Biochemist: The surface our nanobody covers is a largely helical face of uS15, a protein of the small ribosomal subunit of bacteria.

The target sequence is: MKRDQKKKIISSHGRHTKDTGSPEVQIAILSNRIESLSAHMKDHPKDEHSKRGLLGIVSKRRKLLNYMRTKKKEAYEVLINKLGIRK

The starting nanobody is: QVQLVESGGGLVQAGGSLRLSCAASGRTFSIIAMGWFRQAPGKEREIVGAIVLKYDFLYYADSVRGRVTISRDYAQNTVYLQMNSLKPEDTAVYYCAAWAPDDGYSSLSGGIIKYWGQGTQVTVSS

This is the structural model for those sequences.
């Protein structure tokens, strides 16, 4: 039937530390990093590692923004206005 | 290297106020954000609030919203936490934290807290 070759992992999956702050703080920090890394890419267009990093943090910010728009709509509106992010 | 030093903790009666300070020294130009965390006995450390310096963006946790204010002194690289209407549940060690870039430009982390203070005790008596 199944005897599983089970791995015991995963129980730590999805548990994030509180030391990273809130979605609002993360979005503001990611916005700062996107600006810095974008400027770096203008001077180093062949740096594929940094390009991949930039795409990753843009994607991460979008996920957090979507979470806020769904779960904390009023806070989302304040945040995007304060940071100058288009909807 | 950045060093963070907290001050202003102590004992205060419920309903009272207290102002914590966090002075940053060293290579402070790299700091992106500063903020406050607290850890009560037997509980996990939690964010109280933060300021992202480039935007003067302020964040406060729901448990303290309306009772705390974060401000900064640009000339002294100091961030303050003003706490009002204190409750016994606010009793904790309060830590200053600073977010800075990690050493790689290719990092995918969403921002790391690179520096921590040693903490200052706040005790709110009933």
């Amino acid at each position: 039937m199944k005897r599983d070759q089970k791995k015991k992992i995963i129980s730590s999956h999805g548990r994030h530390t509180k030391d990273t702050g809130s979605p609002e703080v993360q979005i503001a920090i990611l916005s700062n990093r996107i600006e810095s890394l974008s400027a770096h890419m203008k001077d180093h267009p062949k740096d594929e590692h940094s390009k991949r990093g930039l795409l990753g943090i843009v994607s991460k910010r979008r996920k957090l923004l979507n979470y806020m728009r769904t779960k904390k709509k009023e806070a989302y509106e304040v945040l995007i206005n304060k940071l100058g992010i288009r909807k | 290297q950045v060093q963070l030093v907290e001050s202003g903790g102590g004992l205060v009666q419920a309903g009272g106020s207290l102002r914590l300070s966090c002075a940053a020294s060293g290579r402070t130009f790299s700091i992106i954000a500063m903020g406050w965390f607290r850890q009560a006995p037997g509980k996990e450390r939690e964010i109280v609030g933060a300021i992202v310096l480039k935007y003067d963006f302020l964040y406060y946790a729901d448990s303290v919203r309306g009772r705390v204010t974060i401000s900064r002194d640009y000339a002294q690289n100091t961030v303050y936490l003003q706490m009002n209407s204190l409750k016994p549940e606010d009793t904790a060690v309060y830590y200053c934290a600073a977010w800075a870039p990690d050493d790689g430009y290719s990092s995918l982390s969403g921002g790391i807290i690179k520096y921590w203070g040693q903490g200052t005790q706040v005790t709110v008596s009933s």

How do they fit together?

Structural biologist: All structures and binding effects here are computed, and none is measured. Numbering runs sequentially along each chain, with no antibody scheme. The binder's CDR2 loop lies across the target helix running from Glu24 past Glu35 and reaches target Leu79, Lys82 and Leu83. CDR3 touches target Val25, Ile29, Arg33 and Gly53. Each round mutates the binder and is compared with the reference, the best design so far.

Biochemist: True or false: Ser107Tyr, in CDR3, strengthens binding.

Structural biologist: False; predicted binding is essentially unchanged. The backbone hydrogen bond from Ser107 to target Arg33 gives way to tyrosine packing on target Gly53. Elsewhere, the binder gains some packing but loses the salt bridge from its Lys54 to target Glu35, so the changes may cancel. The start remains the reference.

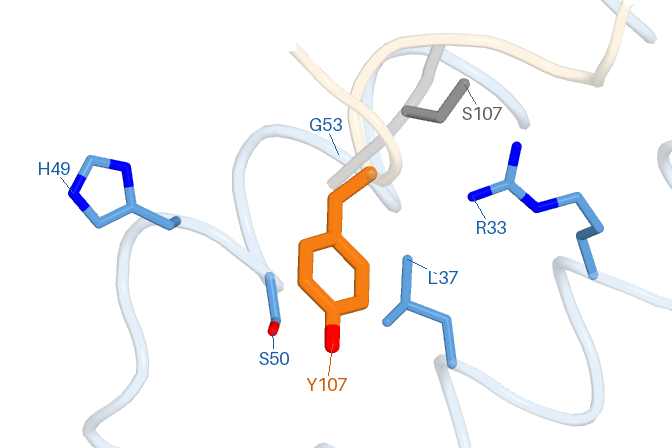
Ser107Tyr near target Arg33 and Gly53, with the old side chain gray, the new one orange and target residues blue. These views use one predicted model apiece and draw its polar contacts as dashes; a bond that most other predictions lack is treated as absent in the text.

Biochemist: Does Ser107Pro strengthen or weaken the complex?

Structural biologist: Neither, in the prediction. Proline retains the hydrogen bond to target Arg33, which uses the binder's backbone and evidently needs no serine hydroxyl. Ser107 stays.

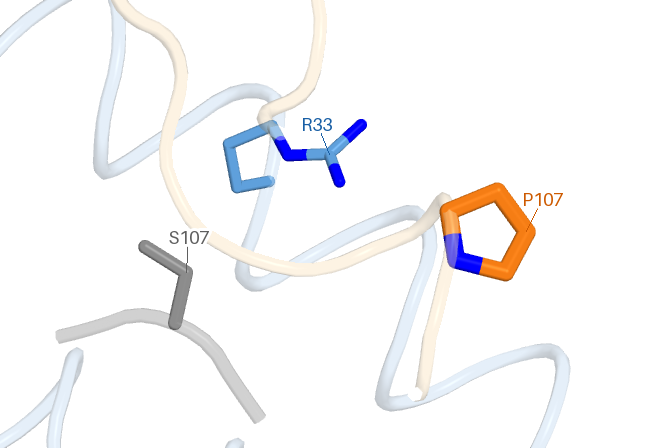
Ser107Pro beside target Arg33, with the old binder laid onto the new pose.

Biochemist: Is Tyr55Ser with Phe57Leu, in CDR2, deleterious?

Structural biologist: No, the pair is predicted to be neutral, and is not kept. Serine gives up the tyrosine's hydrogen bonds to target Asn32 and Glu35, while leucine trades target Glu24, Leu79 and Lys82 for Leu83. However, the pose shifts and the CDR3 backbone finds hydrogen bonds to target Gln26 and Asp19, which may compensate.

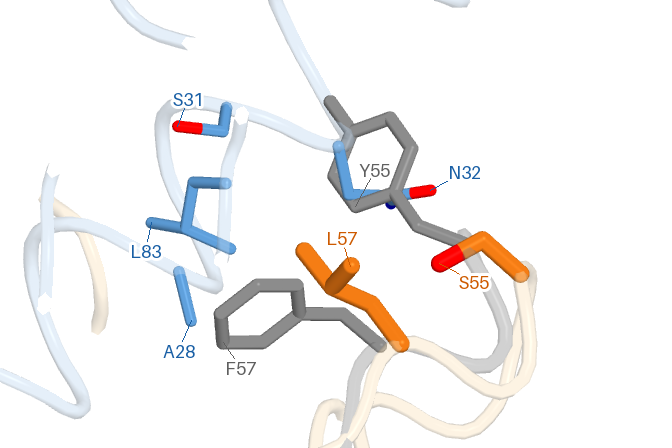
Tyr55Ser and Phe57Leu near target Ala28, Asn32 and Leu83, with the old binder superimposed on the new pose.

Biochemist: True or false: Ser107Arg with Gly110Leu improves binding.

Structural biologist: False; computed binding is about the same. Arginine keeps the backbone bond to target Arg33 and reaches target His40. Leucine packs against target Leu30 and Lys60, where glycine made only glancing contact. The extra packing brings no evident benefit, so the reference stands.

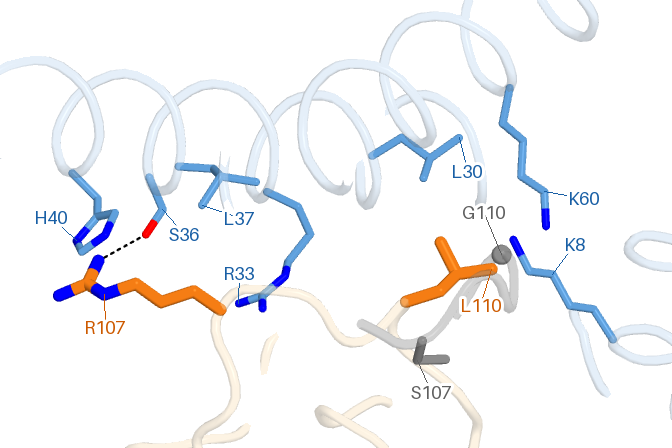
Ser107Arg and Gly110Leu near target Leu30, Arg33, His40 and Lys60, with the old binder overlaid on the new pose.

Biochemist: Does Lys54Arg with Leu108Ser strengthen or weaken the complex?

Structural biologist: It strengthens it greatly in the prediction, and this becomes the reference. In CDR2, arginine preserves the salt bridge to target Glu35 and adds hydrogen bonds to target Asn32 and Ser36. Its broad guanidinium group can engage several polar partners at once. In CDR3, serine only grazes target Gly53, where leucine packed. The arginine is a plausible cause, but the two mutations are not separated.

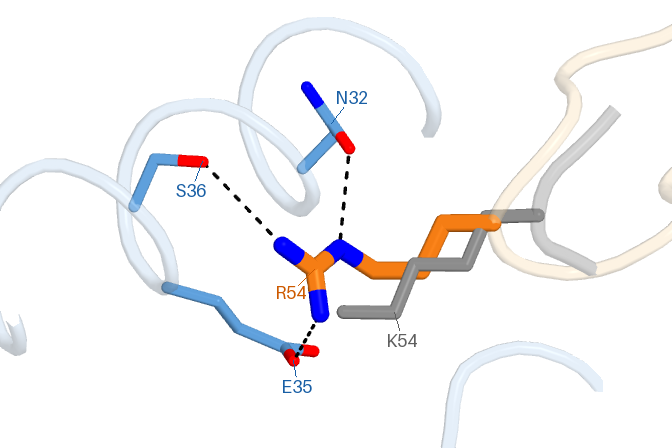
Lys54Arg beside target Asn32, Glu35 and Ser36.

Biochemist: Is Phe57Tyr deleterious?

Structural biologist: No; it is predicted to be advantageous, and joins the reference. The ring still lies against target Glu24, Leu79 and Lys82, though no longer Ala28. A hydroxyl may suit this mix of charged and greasy side chains, but no new hydrogen bond appears to explain the gain.

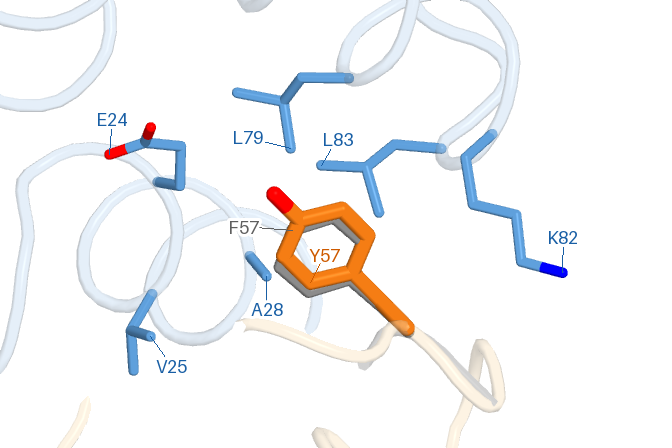
Phe57Tyr among target Glu24, Ala28, Leu79 and Lys82.

Biochemist: True or false: Gly104Pro with Gly110Leu, both in CDR3, strengthens binding.

Structural biologist: False; predicted binding gets weaker, and both glycines stay. Proline, like the glycine before it, only brushes target Arg33. Leucine packs on target Lys60, and the binder's framework Arg45 gains a salt bridge to target Asp19. Those contacts don't explain a loss. Perhaps replacing two flexible residues strains the loop.

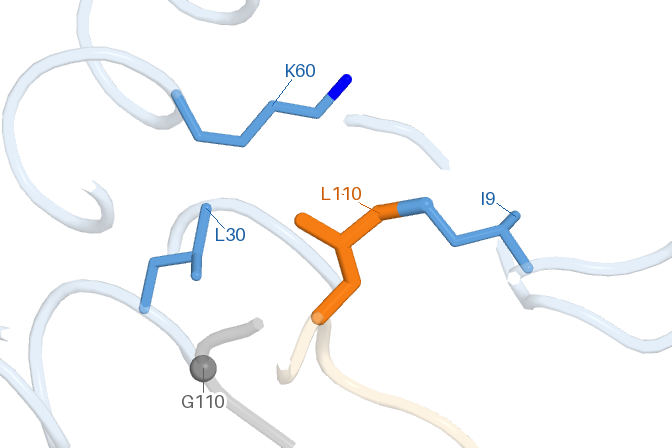
Gly110Leu near target Leu30 and Lys60, with the old binder laid onto the new pose.

Biochemist: Does Val52Asp with Tyr55Trp, in CDR2, strengthen or weaken the complex?

Structural biologist: It weakens it sharply in the model, so neither is kept. Aspartate puts a charge against target Ala28, a nonpolar spot that probably suits valine better. Tryptophan keeps the tyrosine's packing but loses its hydrogen bonds to target Ser31, Asn32 and Glu35. Binder Arg54 also loses its bonds to target Asn32 and Ser36. Either mutation could be responsible.

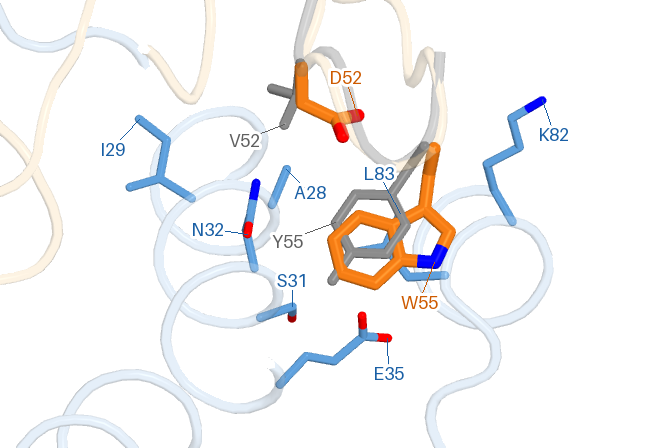
Val52Asp and Tyr55Trp near target Ala28, Ser31, Asn32 and Glu35.

Biochemist: Is Leu53Phe with Ser108Gln deleterious?

Structural biologist: No; the prediction improves, and both enter the reference. Binder position 53, in CDR2, has no steady target contact before or after. Glutamine keeps the backbone hydrogen bond that Ser108 makes to target Lys60 in the outgoing reference, and its longer side chain packs on target Gly56. Binder Val52 gains target Ile29, while Arg54 lets go of target Ser36. Glutamine's reach may help, though an indirect effect of phenylalanine is also possible.

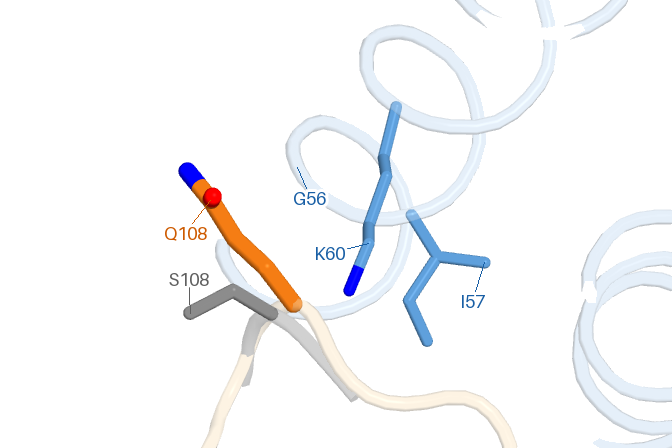
Ser108Gln beside target Gly56, Ile57 and Lys60.

Biochemist: True or false: Tyr57Leu with Ser107Thr strengthens binding.

Structural biologist: False; predicted binding is much weaker, and the reference holds. Leucine retains only target Leu83, losing Glu24, Leu79 and Lys82. The pose shifts, and threonine packs on target Gly56, which the serine did not, while binder Gln108 loses that contact. The missing ring may matter, although leucine was tolerated alongside Tyr55Ser in the starting design.

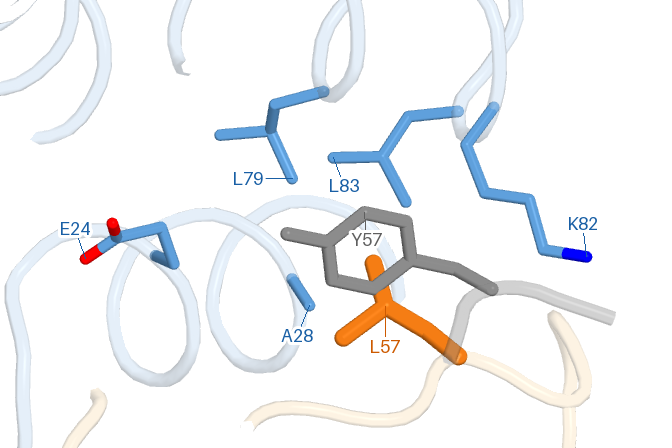
Tyr57Leu near target Glu24, Leu79, Lys82 and Leu83.

Biochemist: Does Arg54Gln with Ser109Val strengthen or weaken the complex?

Structural biologist: It weakens it greatly, by computation, and both are dropped. Glutamine still hydrogen-bonds to target Glu35 but, being uncharged, cannot form the salt bridge. It also loses the hydrogen bond to target Asn32. Valine has no steady contact where serine skimmed target Leu30, Arg33 and Ile57, and binder Gln108 leaves target Gly56. Both loops may contribute.

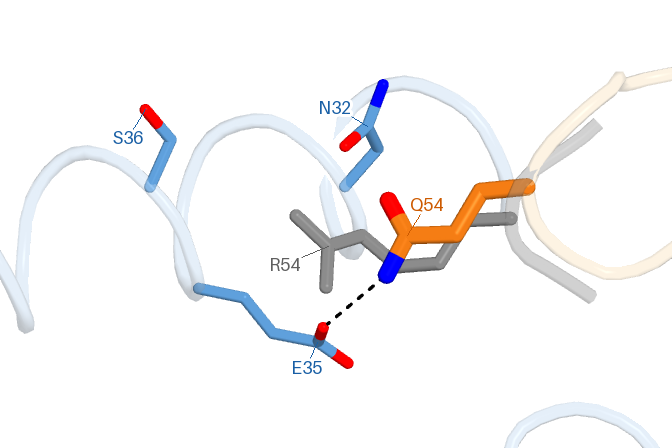
Arg54Gln beside target Asn32, Glu35 and Ser36.

Biochemist: Is Tyr57Leu with Tyr59Asn deleterious?

Structural biologist: Yes, it is predicted to be, so both tyrosines stay. Leucine reaches only target Ala28 and Leu83. Asparagine hydrogen-bonds to target Ser22 and still touches Val25, but loses the packing on Ser22 and Glu24. Nothing from either position now lies against target Glu24, which suggests that this stretch benefits from broad aromatic cover.

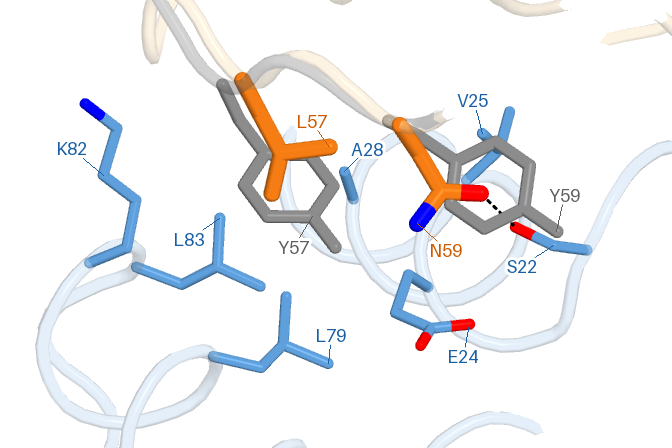
Tyr57Leu and Tyr59Asn near target Ser22, Glu24, Val25 and Leu83.

Biochemist: True or false: Ser107Gly strengthens binding.

Structural biologist: False; modelled binding gets weaker, and serine stays. In this reference it only grazes target Gly53 and Ile57. Glycine gains a backbone hydrogen bond to target Lys60, but binder Gln108 loses its packing on target Gly56. Since tyrosine and proline were tolerated here earlier, the trouble may be glycine's flexibility more than the missing hydroxyl.

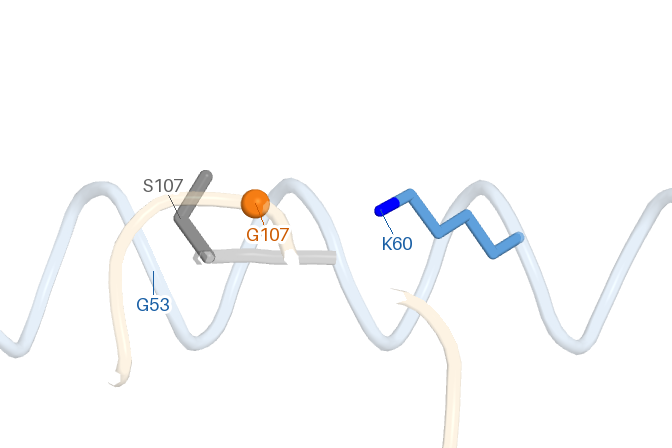
Ser107Gly near target Gly53 and Lys60.

Biochemist: Does Asp56Tyr with Gln108Leu strengthen or weaken the complex?

Structural biologist: It is expected to weaken it, and neither carries forward. Binder position 56, in CDR2, just skims target Lys82 with either side chain. Leucine loses both the packing on target Gly56 and the backbone bond to Lys60, and binder Tyr57 slips off target Leu83. This fits a preference for a polar residue at binder position 108, though removing the aspartate's charge near a lysine could also cost something.

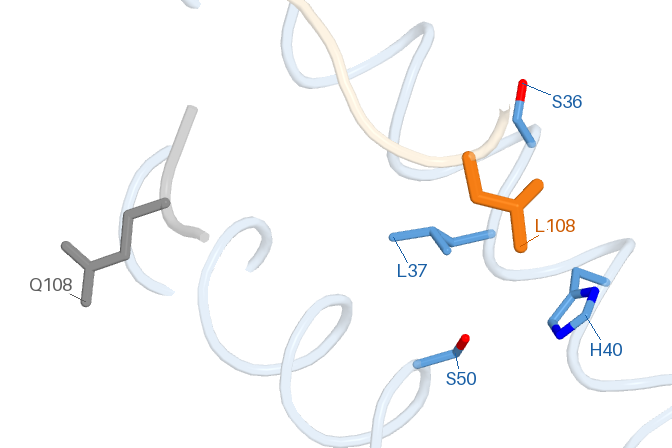
Gln108Leu with target Ser36, Leu37, His40 and Ser50, the old binder laid onto the new pose.

Biochemist: Is Tyr55Phe with Ser109Ala deleterious?

Structural biologist: Yes, in the prediction, so the reference is unchanged. Each mutation removes a hydroxyl. Phenylalanine packs as tyrosine did, but cannot hydrogen-bond to target Glu35 or the backbone of Ser31 and Asn32. Alanine only brushes target Ile57, and binder Gln108 again leaves target Gly56. The lost hydrogen bonds are a reasonable suspect, but the alanine may share the blame.

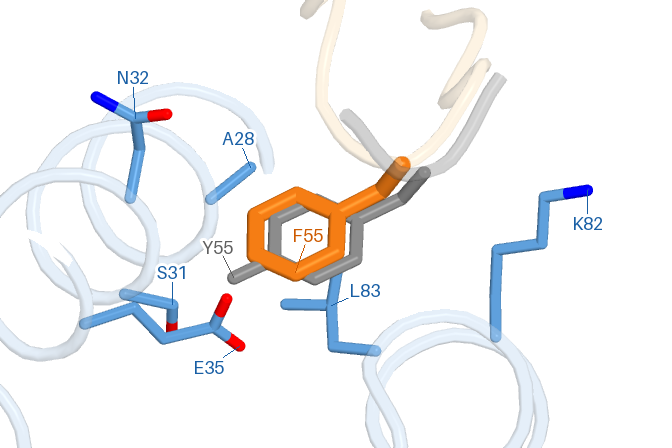
Tyr55Phe among target Ser31, Asn32, Glu35 and Leu83.

Biochemist: True or false: Ser109Gly strengthens binding.

Structural biologist: False; predicted binding falls steeply, and serine is retained. Glycine gains a backbone hydrogen bond to target Arg33, while binder Arg54 loses its bond to target Asn32. The serine's light contacts hardly explain so large a drop. It may help shape CDR3, which would also fit the losses in the pairs containing valine or alanine here.

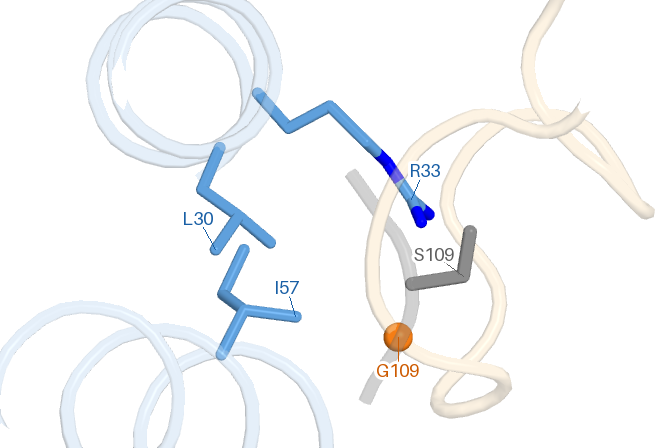
Ser109Gly near target Leu30, Arg33 and Ile57.

Biochemist: Which design comes out best overall?

Structural biologist: The one carrying Leu53Phe, Lys54Arg, Phe57Tyr and Leu108Gln relative to the start. It is predicted to bind far better, with moderate confidence in the modelled interface.

Its sequence is: QVQLVESGGGLVQAGGSLRLSCAASGRTFSIIAMGWFRQAPGKEREIVGAIVFRYDYLYYADSVRGRVTISRDYAQNTVYLQMNSLKPEDTAVYYCAAWAPDDGYSSQSGGIIKYWGQGTQVTVSS

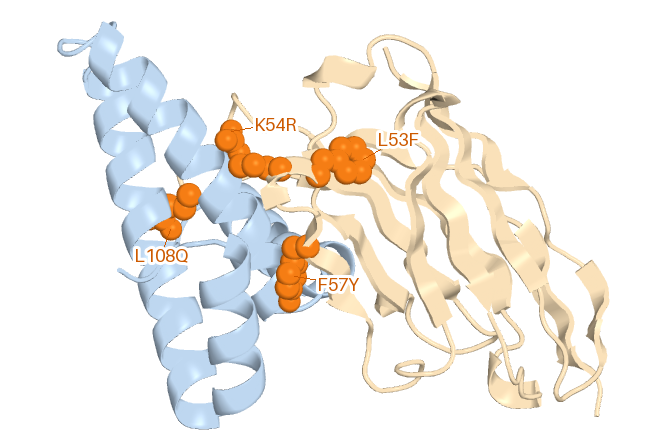
The whole final complex, with the target pale blue, the binder pale orange and side chains that differ from the start as orange spheres.

Biochemist: So what does this target want from a binder?

Structural biologist: The predictions favor a CDR2 that matches both the polar and the greasy parts of the helical face. Arg54 offers positive charge to target Glu35 and a hydrogen bond to Asn32, while Tyr55 adds packing and hydrogen bonds beside it. Tyr57 spans target Glu24, Leu79, Lys82 and Leu83, and Tyr59 covers target Ser22, Glu24 and Val25. Nonpolar Val52 and CDR3's Trp99 cover target Val25, Ala28 and Ile29 between them.

In CDR3, the predictions favor polar Gln108 reaching target Gly56 and Lys60, with serines on either side. The clearest thing to avoid is glycine at binder position 107 or 109. On evidence from paired mutations, they also disfavor a charge at binder position 52, losing the charge at 54 or the hydroxyl at 55, and shrinking the rings at 57 and 59. Extra bulk at 107 or 110 brings no predicted gain, even when it adds contacts.